Student: Which surface of the target does this antibody Fv cover? The target is the ATP synthase F1 complex delta/epsilon subunit N-terminal domain-containing protein from the Microgenomates group.

Target sequence: MDTLQVRIVSPKGEVFKGEATAVSSRNSVGNFDILPQHANFVTLVRSEKIVVRLISGKAVEFKYDLAIVHAGLGKVDIYTDVPEEMTAK

Starting Fv: VH: QVQLQQSGAELVRPGASVTLSCKASGYSITDLIMHWVKQTPVHGLEWIGTIIPKIGITAYNQKFKGKAILTAGKSSSTAYMELRSLTSEDSAVYYCTGIFGDSEYWGQGTLVTVSA VL: DVVMTQTPLSLPVSLGDQASISCRSSQSLVDSNGNIELHWYLQKPGQSPNLLIYKVSNRYSGVPDRFSGSGSGTDFTLKISRVEAEDLGVYFCSQARKMPLTFGGGTKLEIK

In silico complex, binder last:
């Protein structure tokens, strides 16, 4: 069974680490799902739920004012608590 | 078995700059959250800042902004801390740490002595 | 900044004694996910700090079960059920709830 290694990472430390079958959220373009065979990409998620579907079938939800979602090579790294200078637009 | 190997002790003059290194083996530093910590008898342990090398995120303790600059070489698997405009107050042992999951690794420390 | 206050500053013991170290934070350490970002370290002479207990009560890999952590909110305790010579050194609590990350001032566990 193909899986994703999911990490939620902050300058304060690692918030979450787990094995998942999917990560789902919403960006400025719309809803998205990250599956083990997906292409590499990076996106911003602002104040939207990030749903991590564990290999157990259980879903765990996270929500941040800003998260950087980096997907690739069977991994999903989600960066939170990003310093203000990195979040300026 | 991750190891963080820090560069050797430094004896430097006031006003100079020094760059300390922290090399990761067993992991690429792109998998780590890396903190730098200062230790003195007077102030104890102080967090200087954090680098997340994979995407280049840095965060600094405001006390050390302008004093310390954190960088990383991904290909060399090495994190760096530059300390600028050294004074006697910068004399300390400096540690790097690395975090992955529930695992936390500490380097052995680098003694910096600032002496006229 | 979150201020971490440890008591006592020095804790003289005999080998085999129970030991208890207190850590108080100036703010709650509970994050939005319900994790409590309070950690304990031991620094033995001549060594770097080593993680002992993370998130209040979880023993780090290789830490003997005579070490236990407890507490909630702002008040936390590290206990050693039977002190051994290898347990001597300086204990620090730390918080990772808010930046800047901060440490307690340390508690030196030493022989009477």
């Amino acid at each position: 069974m193909d899986t994703l290694q999911v990490r939620i990472v902050s300058p304060k430390g690692e918030v979450f680490k787990g094995e998942a079958t999917a990560v789902s959220s919403r960006n400025s373009v719309g809803n998205f799902d990250i599956l083990p065979q997906h292409a590499n990409f990076v996106t911003l998620v602002r104040s939207e739920k990030i749903v991590v579907r564990l290999i157990s079938g259980k879903a765990v939800e996270f929500k941040y004012d800003l998260a950087i979602v980096h997907a690739g090579l069977g991994k999903v790294d989600i960066y939170t608590d990003v310093p203000e200078e990195m979040t300026a637009k | 078995q991750v190891q963080l190997q820090q560069s050797g002790a430094e004896l430097v003059r006031p006003g100079a700059s020094v760059t300390l290194s922290c090399k990761a083996s067993g992991y690429s530093i792109t998998d780590l959250i890396m903190h730098w910590v200062k230790q003195t008898p007077v102030h104890g342990l102080e967090w200087i800042g954090t680098i997340i090398p994979k995407i280049g995120i840095t965060a600094y303790n405001q006390k050390f902004k302008g004093k310390a600059i954190l960088t990383a070489g991904k290909s060399s698997s090495t994190a760096y801390m530059e300390l600028r405009s050294l004074t006697s107050e910068d004399s300390a042992v400096y540690y790097c740490t690395g975090i992955f999951g529930d695992s936390e690794y500490w380097g052995q420390g680098t003694l910096v002595t600032v002496s006229a | 900044d979150v201020v971490m206050t440890q008591t006592p500053l020095s804790l003289p013991v005999s080998l085999g004694d129970q030991a208890s170290i207190s850590c108080r934070s100036s703010q709650s350490l509970v994050d939005s996910n319900g994790n409590i970002e309070l950690h304990w370290y031991l620094q033995k002479p001549g060594q770097s700090p080593n993680l002992l207990i993370y998130k209040v009560s979880n023993r780090y890999s290789g830490v003997p079960d005579r070490f236990s952590g407890s507490g909630s909110g702002t008040d936390f305790t590290l206990k050693i059920s039977r002190v051994e010579a290898e347990d001597l050194g300086v204990y620090f609590c730390s918080q990772a709830r808010k930046m800047p990350l901060t440490f307690g001032g340390g508690t030196k566990l030493e022989i009477k």

Tutor: It covers the strands and connecting loop from Arg7 to Glu14, plus a neighbouring patch with Asp77, Tyr79 and Val82. Heavy-chain isoleucines lie against Val9, Pro11 and Tyr79, while CDR-L3 meets Lys12. All structures and binding effects here are computed, not measured. Antibody residues carry H: or L:, target residues have no prefix, and numbering is sequential along each chain.

Student: Would the L:E37Y mutant be preferred over the starting design?

Tutor: No, the start is predicted to bind better. L:Glu37 in CDR-L1 has no steady target contact, yet with tyrosine the complex cannot be placed reliably. The contacts don't explain why.

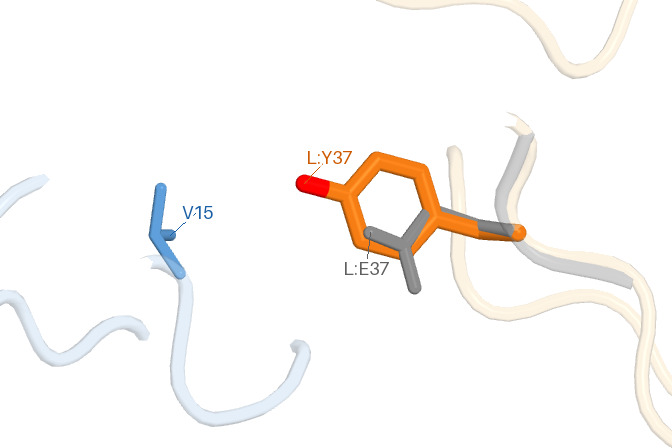
L:E37Y overlaid on the earlier pose near Val15, with the old side chain gray, the new one orange and target residues blue. The close-ups each come from a single predicted structure, whose polar contacts are dashed; a bond that most other predictions lack is treated as absent in the text.

Student: What consequence does H:G56D have for binding?

Tutor: Predicted binding becomes weaker. H:Gly56 in CDR-H2 makes no lasting contact, and the mutant has no dependable pose. Perhaps the loop needs a backbone shape that glycine adopts more easily.

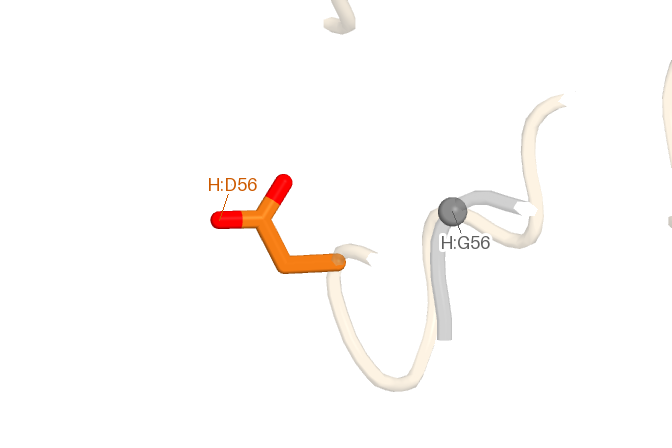
H:G56D, with no target residue close enough to be drawn.

Student: What happens when the binder carries L:L101F?

Tutor: Binding is expected to deteriorate. L:Leu101 in CDR-L3 rests against Lys12, and phenylalanine leaves the pose uncertain. The rigid ring may crowd that spot.

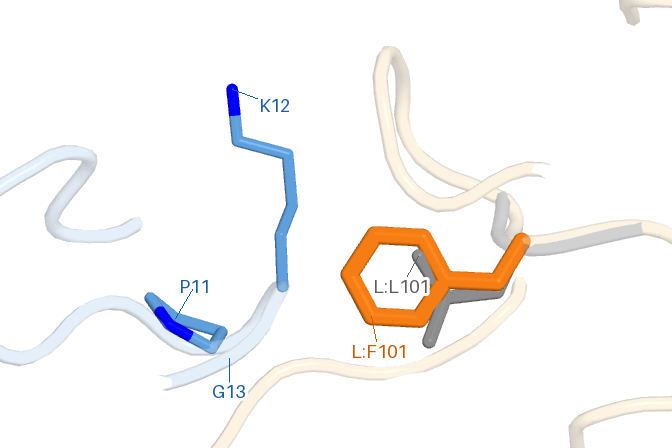
L:L101F overlaid on the earlier pose, with Pro11, Lys12 and Gly13.

Student: Would L:R97L be preferred over the parent sequence?

Tutor: No, they are predicted to bind about equally, so the parent stays. This CDR-L3 residue hydrogen-bonds to Lys12 through its backbone, as leucine also does. Removing the positive charge beside Lys12 brings no evident gain.

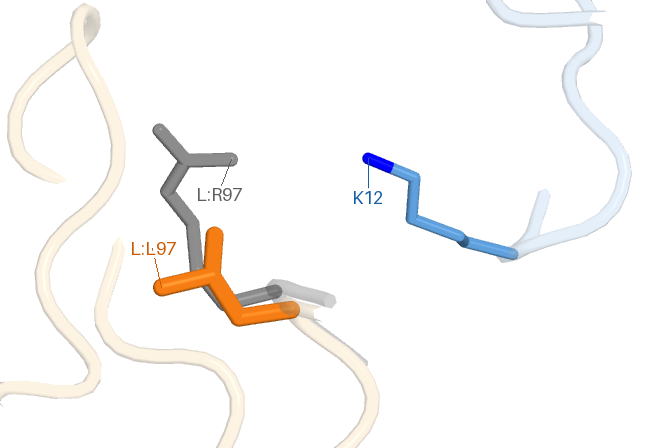
L:R97L beside Lys12.

Student: What do H:I33Y and H:G101Q do together?

Tutor: They weaken modelled binding. H:Ile33 in CDR-H1 touches Val9, Gly13 and Glu14, and the backbone of H:Gly101 in CDR-H3 bonds to Glu14. With both enlarged, no reliable pose emerges. Crowding is plausible, but either mutation could be responsible.

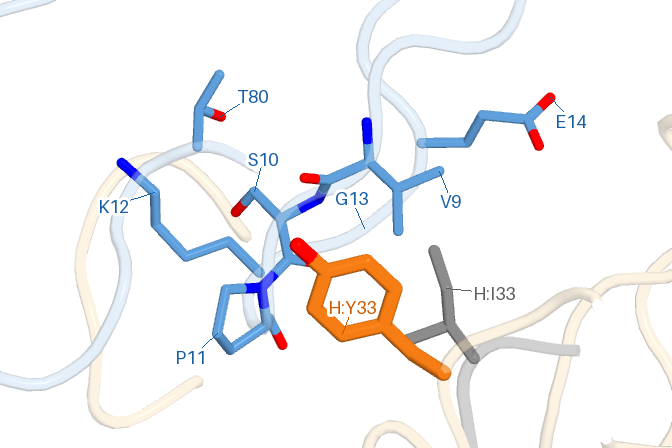
H:I33Y overlaid on the earlier pose, with Val9 through Glu14 and Thr80.

Student: What happens to binding with H:I57R?

Tutor: It is predicted to improve greatly, and this mutant becomes the parent sequence. The CDR-H2 isoleucine lies against Tyr79 and Val82. Arginine instead rests on Met86 and hydrogen-bonds to the backbone of Met86 and Thr87; its long reach and hydrogen-bond donors probably suit the carbonyls there.

The pose also shifts. H:Ile33 trades Gly13 and Glu14 for Tyr79, and H:His35 settles against Pro11, taking over the bond to its backbone from H:Thr50.

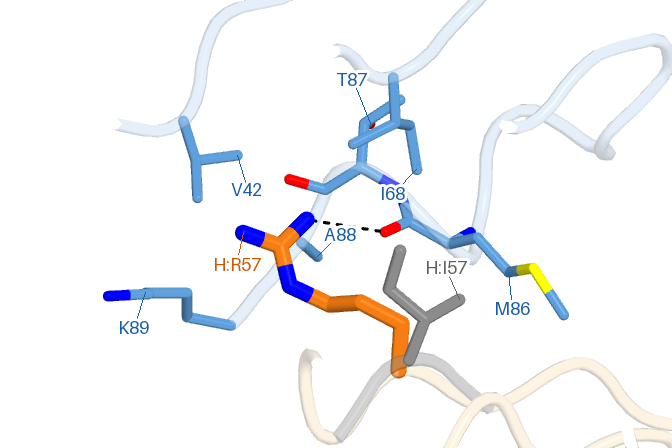
H:I57R, with the old binder overlaid on the new pose, near Val42, Ile68 and Met86 through Lys89.

Student: Would H:D102N engage the target better than this parent?

Tutor: No, computed binding is about the same, and the aspartate stays. Either residue at this CDR-H3 position only grazes Glu14, so the charge seems to matter little.

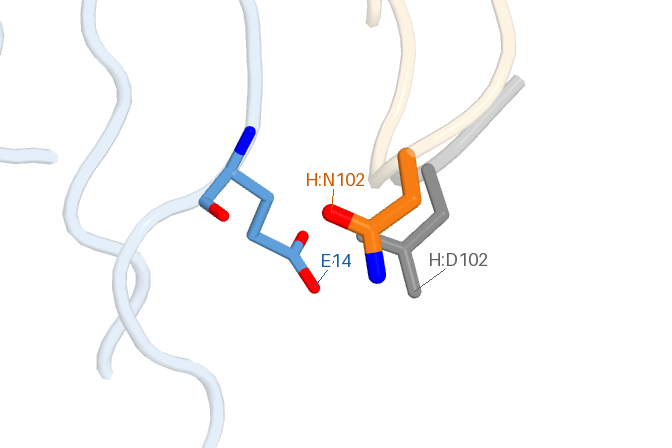
H:D102N near Glu14.

Student: What consequence does H:R57F have?

Tutor: Predicted binding becomes far weaker, with no trustworthy pose. A phenyl ring cannot donate arginine's hydrogen bonds to Met86 and Thr87. Since isoleucine also falls well short, hydrophobic bulk appears insufficient here.

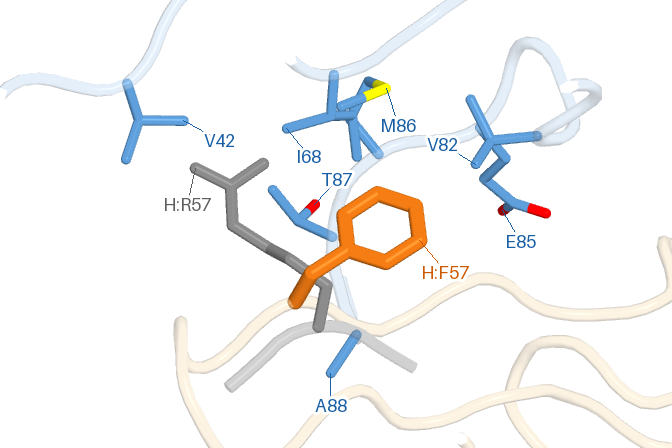
H:R57F among Val42, Ile68, Val82 and Glu85 through Ala88.

Student: And if the binder carries H:G101P?

Tutor: Binding is expected to worsen. H:Gly101 shares a backbone-to-backbone hydrogen bond with Glu14, which proline merely brushes. Proline lacks an amide hydrogen and restricts the loop, and either could cost that bond. New contacts from H:Lys54 to Asp77 and H:Ile99 to Pro11 apparently don't compensate.

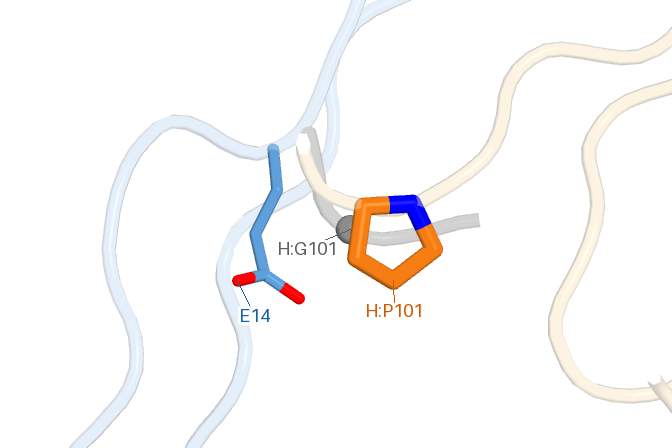
H:G101P beside Glu14.

Student: Would L:S32F with L:N35D be preferred?

Tutor: No, the prediction is roughly level, so neither is kept. In CDR-L1, L:Ser32 bonds to the Lys63 backbone, whereas phenylalanine lies along Lys63, Tyr64 and Asp65, possibly an even trade. Neither L:Asn35 nor its replacement holds a target contact.

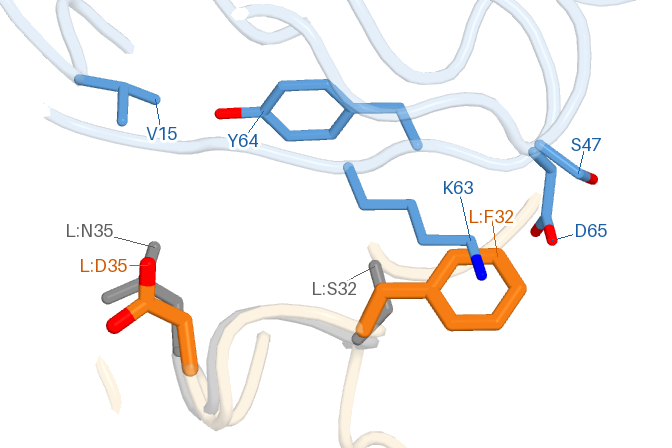
L:S32F and L:N35D, with Val15, Ser47, Lys63, Tyr64 and Asp65.

Student: What does L:M99F do to binding?

Tutor: Modelled binding becomes stronger, and the mutation joins the parent sequence. L:Met99 in CDR-L3 touches Pro11 and Pro83; phenylalanine keeps both and adds Val82. A flat ring probably fills this nonpolar patch better, even though H:Ile99 loses contact with Lys12.

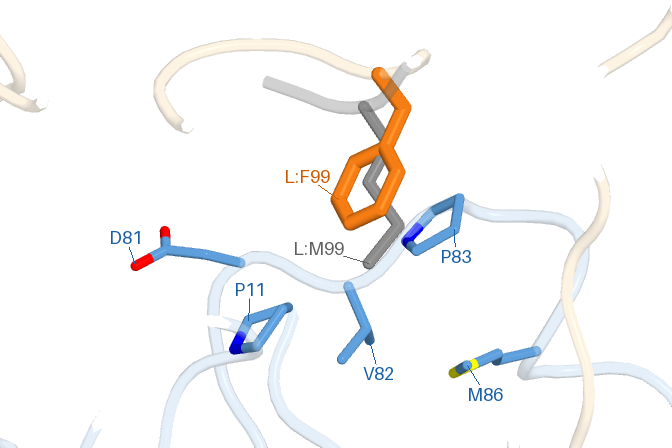
L:M99F among Pro11, Asp81, Val82, Pro83 and Met86.

Student: What happens with H:D31W plus L:A96D?

Tutor: Binding is predicted to deteriorate sharply, and the pose becomes unreliable. H:Asp31 in CDR-H1 hardly reaches Arg7, while L:Ala96 in CDR-L3 sits against Lys12. Aspartate near lysine sounds attractive, but burying a carboxylate can be costly, and tryptophan might clash. Their effects can't be separated here.

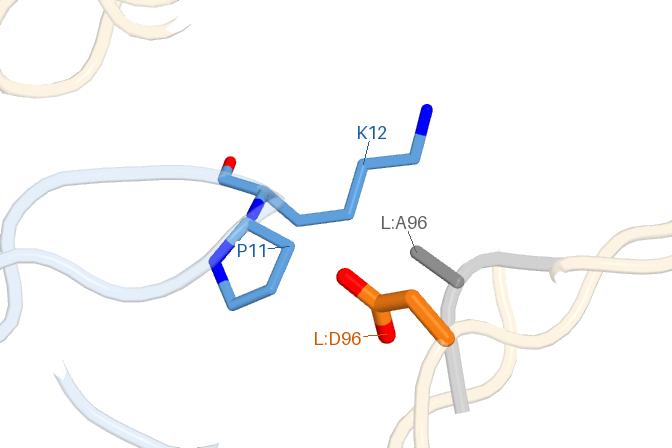
L:A96D beside Pro11 and Lys12.

Student: Would H:G56D and L:E37Y together be preferred over the current parent?

Tutor: No, the parent is predicted to bind better. H:Asp56, like the glycine, has no steady contact. L:Tyr37 leans on Lys12, which the glutamate only skims; the L:Ala96 backbone gains a bond to Lys12, and H:Ile33 reaches Ser10. However, Lys12 loses its salt bridge with H:Glu104, its hydrogen bond with L:Tyr41 and its contact with L:His39, which may outweigh those gains.

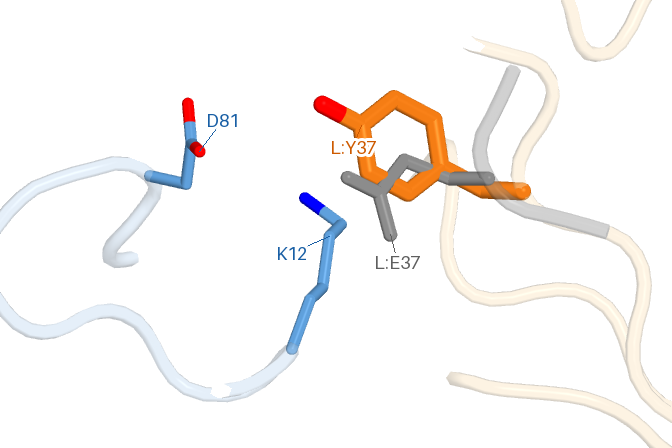
L:E37Y in the double mutant, with Lys12 and Asp81.

Student: What consequence does L:E37Y alone have on this parent?

Tutor: Computed binding again becomes weaker. Tyrosine still meets Lys12 and H:Ile33 still gains Ser10, but Lys12 keeps its other partners. So tyrosine is unfavorable even without those losses, for reasons the contacts don't reveal.

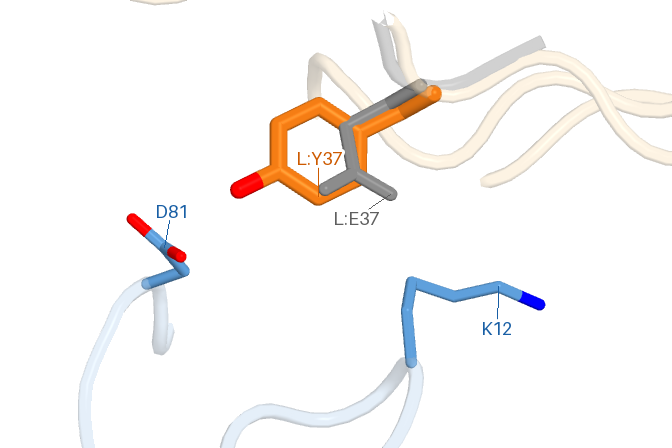
L:E37Y alone, with Lys12 and Asp81.

Student: What happens when the binder carries L:E37Q and L:A96Y?

Tutor: Binding is expected to improve, and both are kept. L:Gln37 lightly touches Ser10 as well as Lys12. L:Tyr96 retains alanine's contact with Lys12 and adds Pro11. Elsewhere, H:Ile99 regains Lys12, L:Asp31 meets Asp81 and L:Ser32 meets Tyr64, while H:Ile55 leaves Ile68. The ring may cover the target loop more fully, but neither mutation is tested alone, so the credit belongs to the pair.

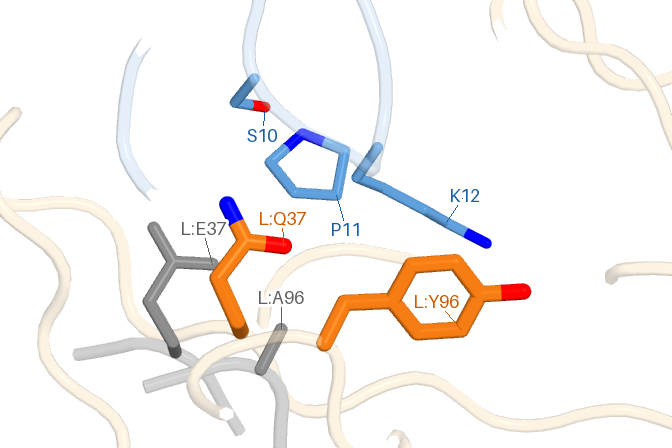
L:A96Y and L:E37Q, with Ser10, Pro11 and Lys12.

Student: Which design comes out best overall?

Tutor: The one carrying H:I57R, L:M99F, L:E37Q and L:A96Y. It is predicted to bind far better than the start, with a confidently modelled interface.

Final sequence: VH: QVQLQQSGAELVRPGASVTLSCKASGYSITDLIMHWVKQTPVHGLEWIGTIIPKIGRTAYNQKFKGKAILTAGKSSSTAYMELRSLTSEDSAVYYCTGIFGDSEYWGQGTLVTVSA VL: DVVMTQTPLSLPVSLGDQASISCRSSQSLVDSNGNIQLHWYLQKPGQSPNLLIYKVSNRYSGVPDRFSGSGSGTDFTLKISRVEAEDLGVYFCSQYRKFPLTFGGGTKLEIK

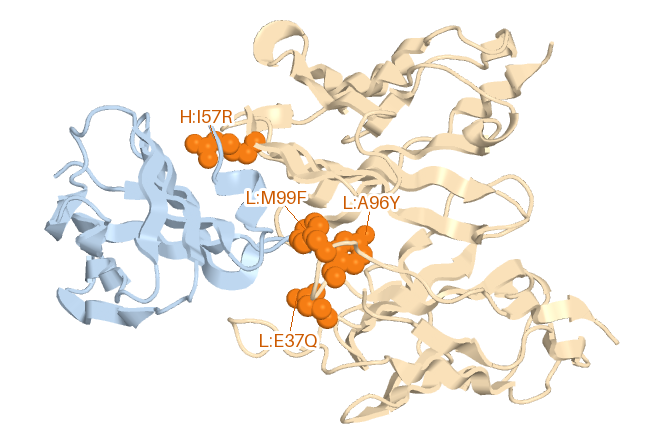
The whole final complex, with the target pale blue, the binder pale orange and side chains that differ from the start as orange spheres.

Student: So what does this target want from a binder?

Tutor: The predictions favor, above all, a long hydrogen-bond donor, H:Arg57, reaching the backbone of Met86 and Thr87. They also favor aromatic rings around Pro11: L:Phe99, which extends to Val82 and Pro83, and L:Tyr96, at least alongside L:Gln37.

In the final model, H:His35 bonds to the Pro11 backbone, and Lys12 has acidic and polar partners in H:Glu104 and L:Tyr41. Nonpolar H:Ile33, H:Ile52 and H:Ile55 cover Tyr79, while basic H:Lys54, H:Lys65 and L:Arg97 pair with Asp77, Glu85 and Asp81, respectively. Most of these supporting residues are not tested individually.

The predictions argue against hydrophobic replacements for H:Arg57, aspartate for H:Gly56, proline for H:Gly101, phenylalanine for L:Leu101 and tyrosine at L:37. They also disfavor the pairs H:I33Y with H:G101Q and H:D31W with L:A96D.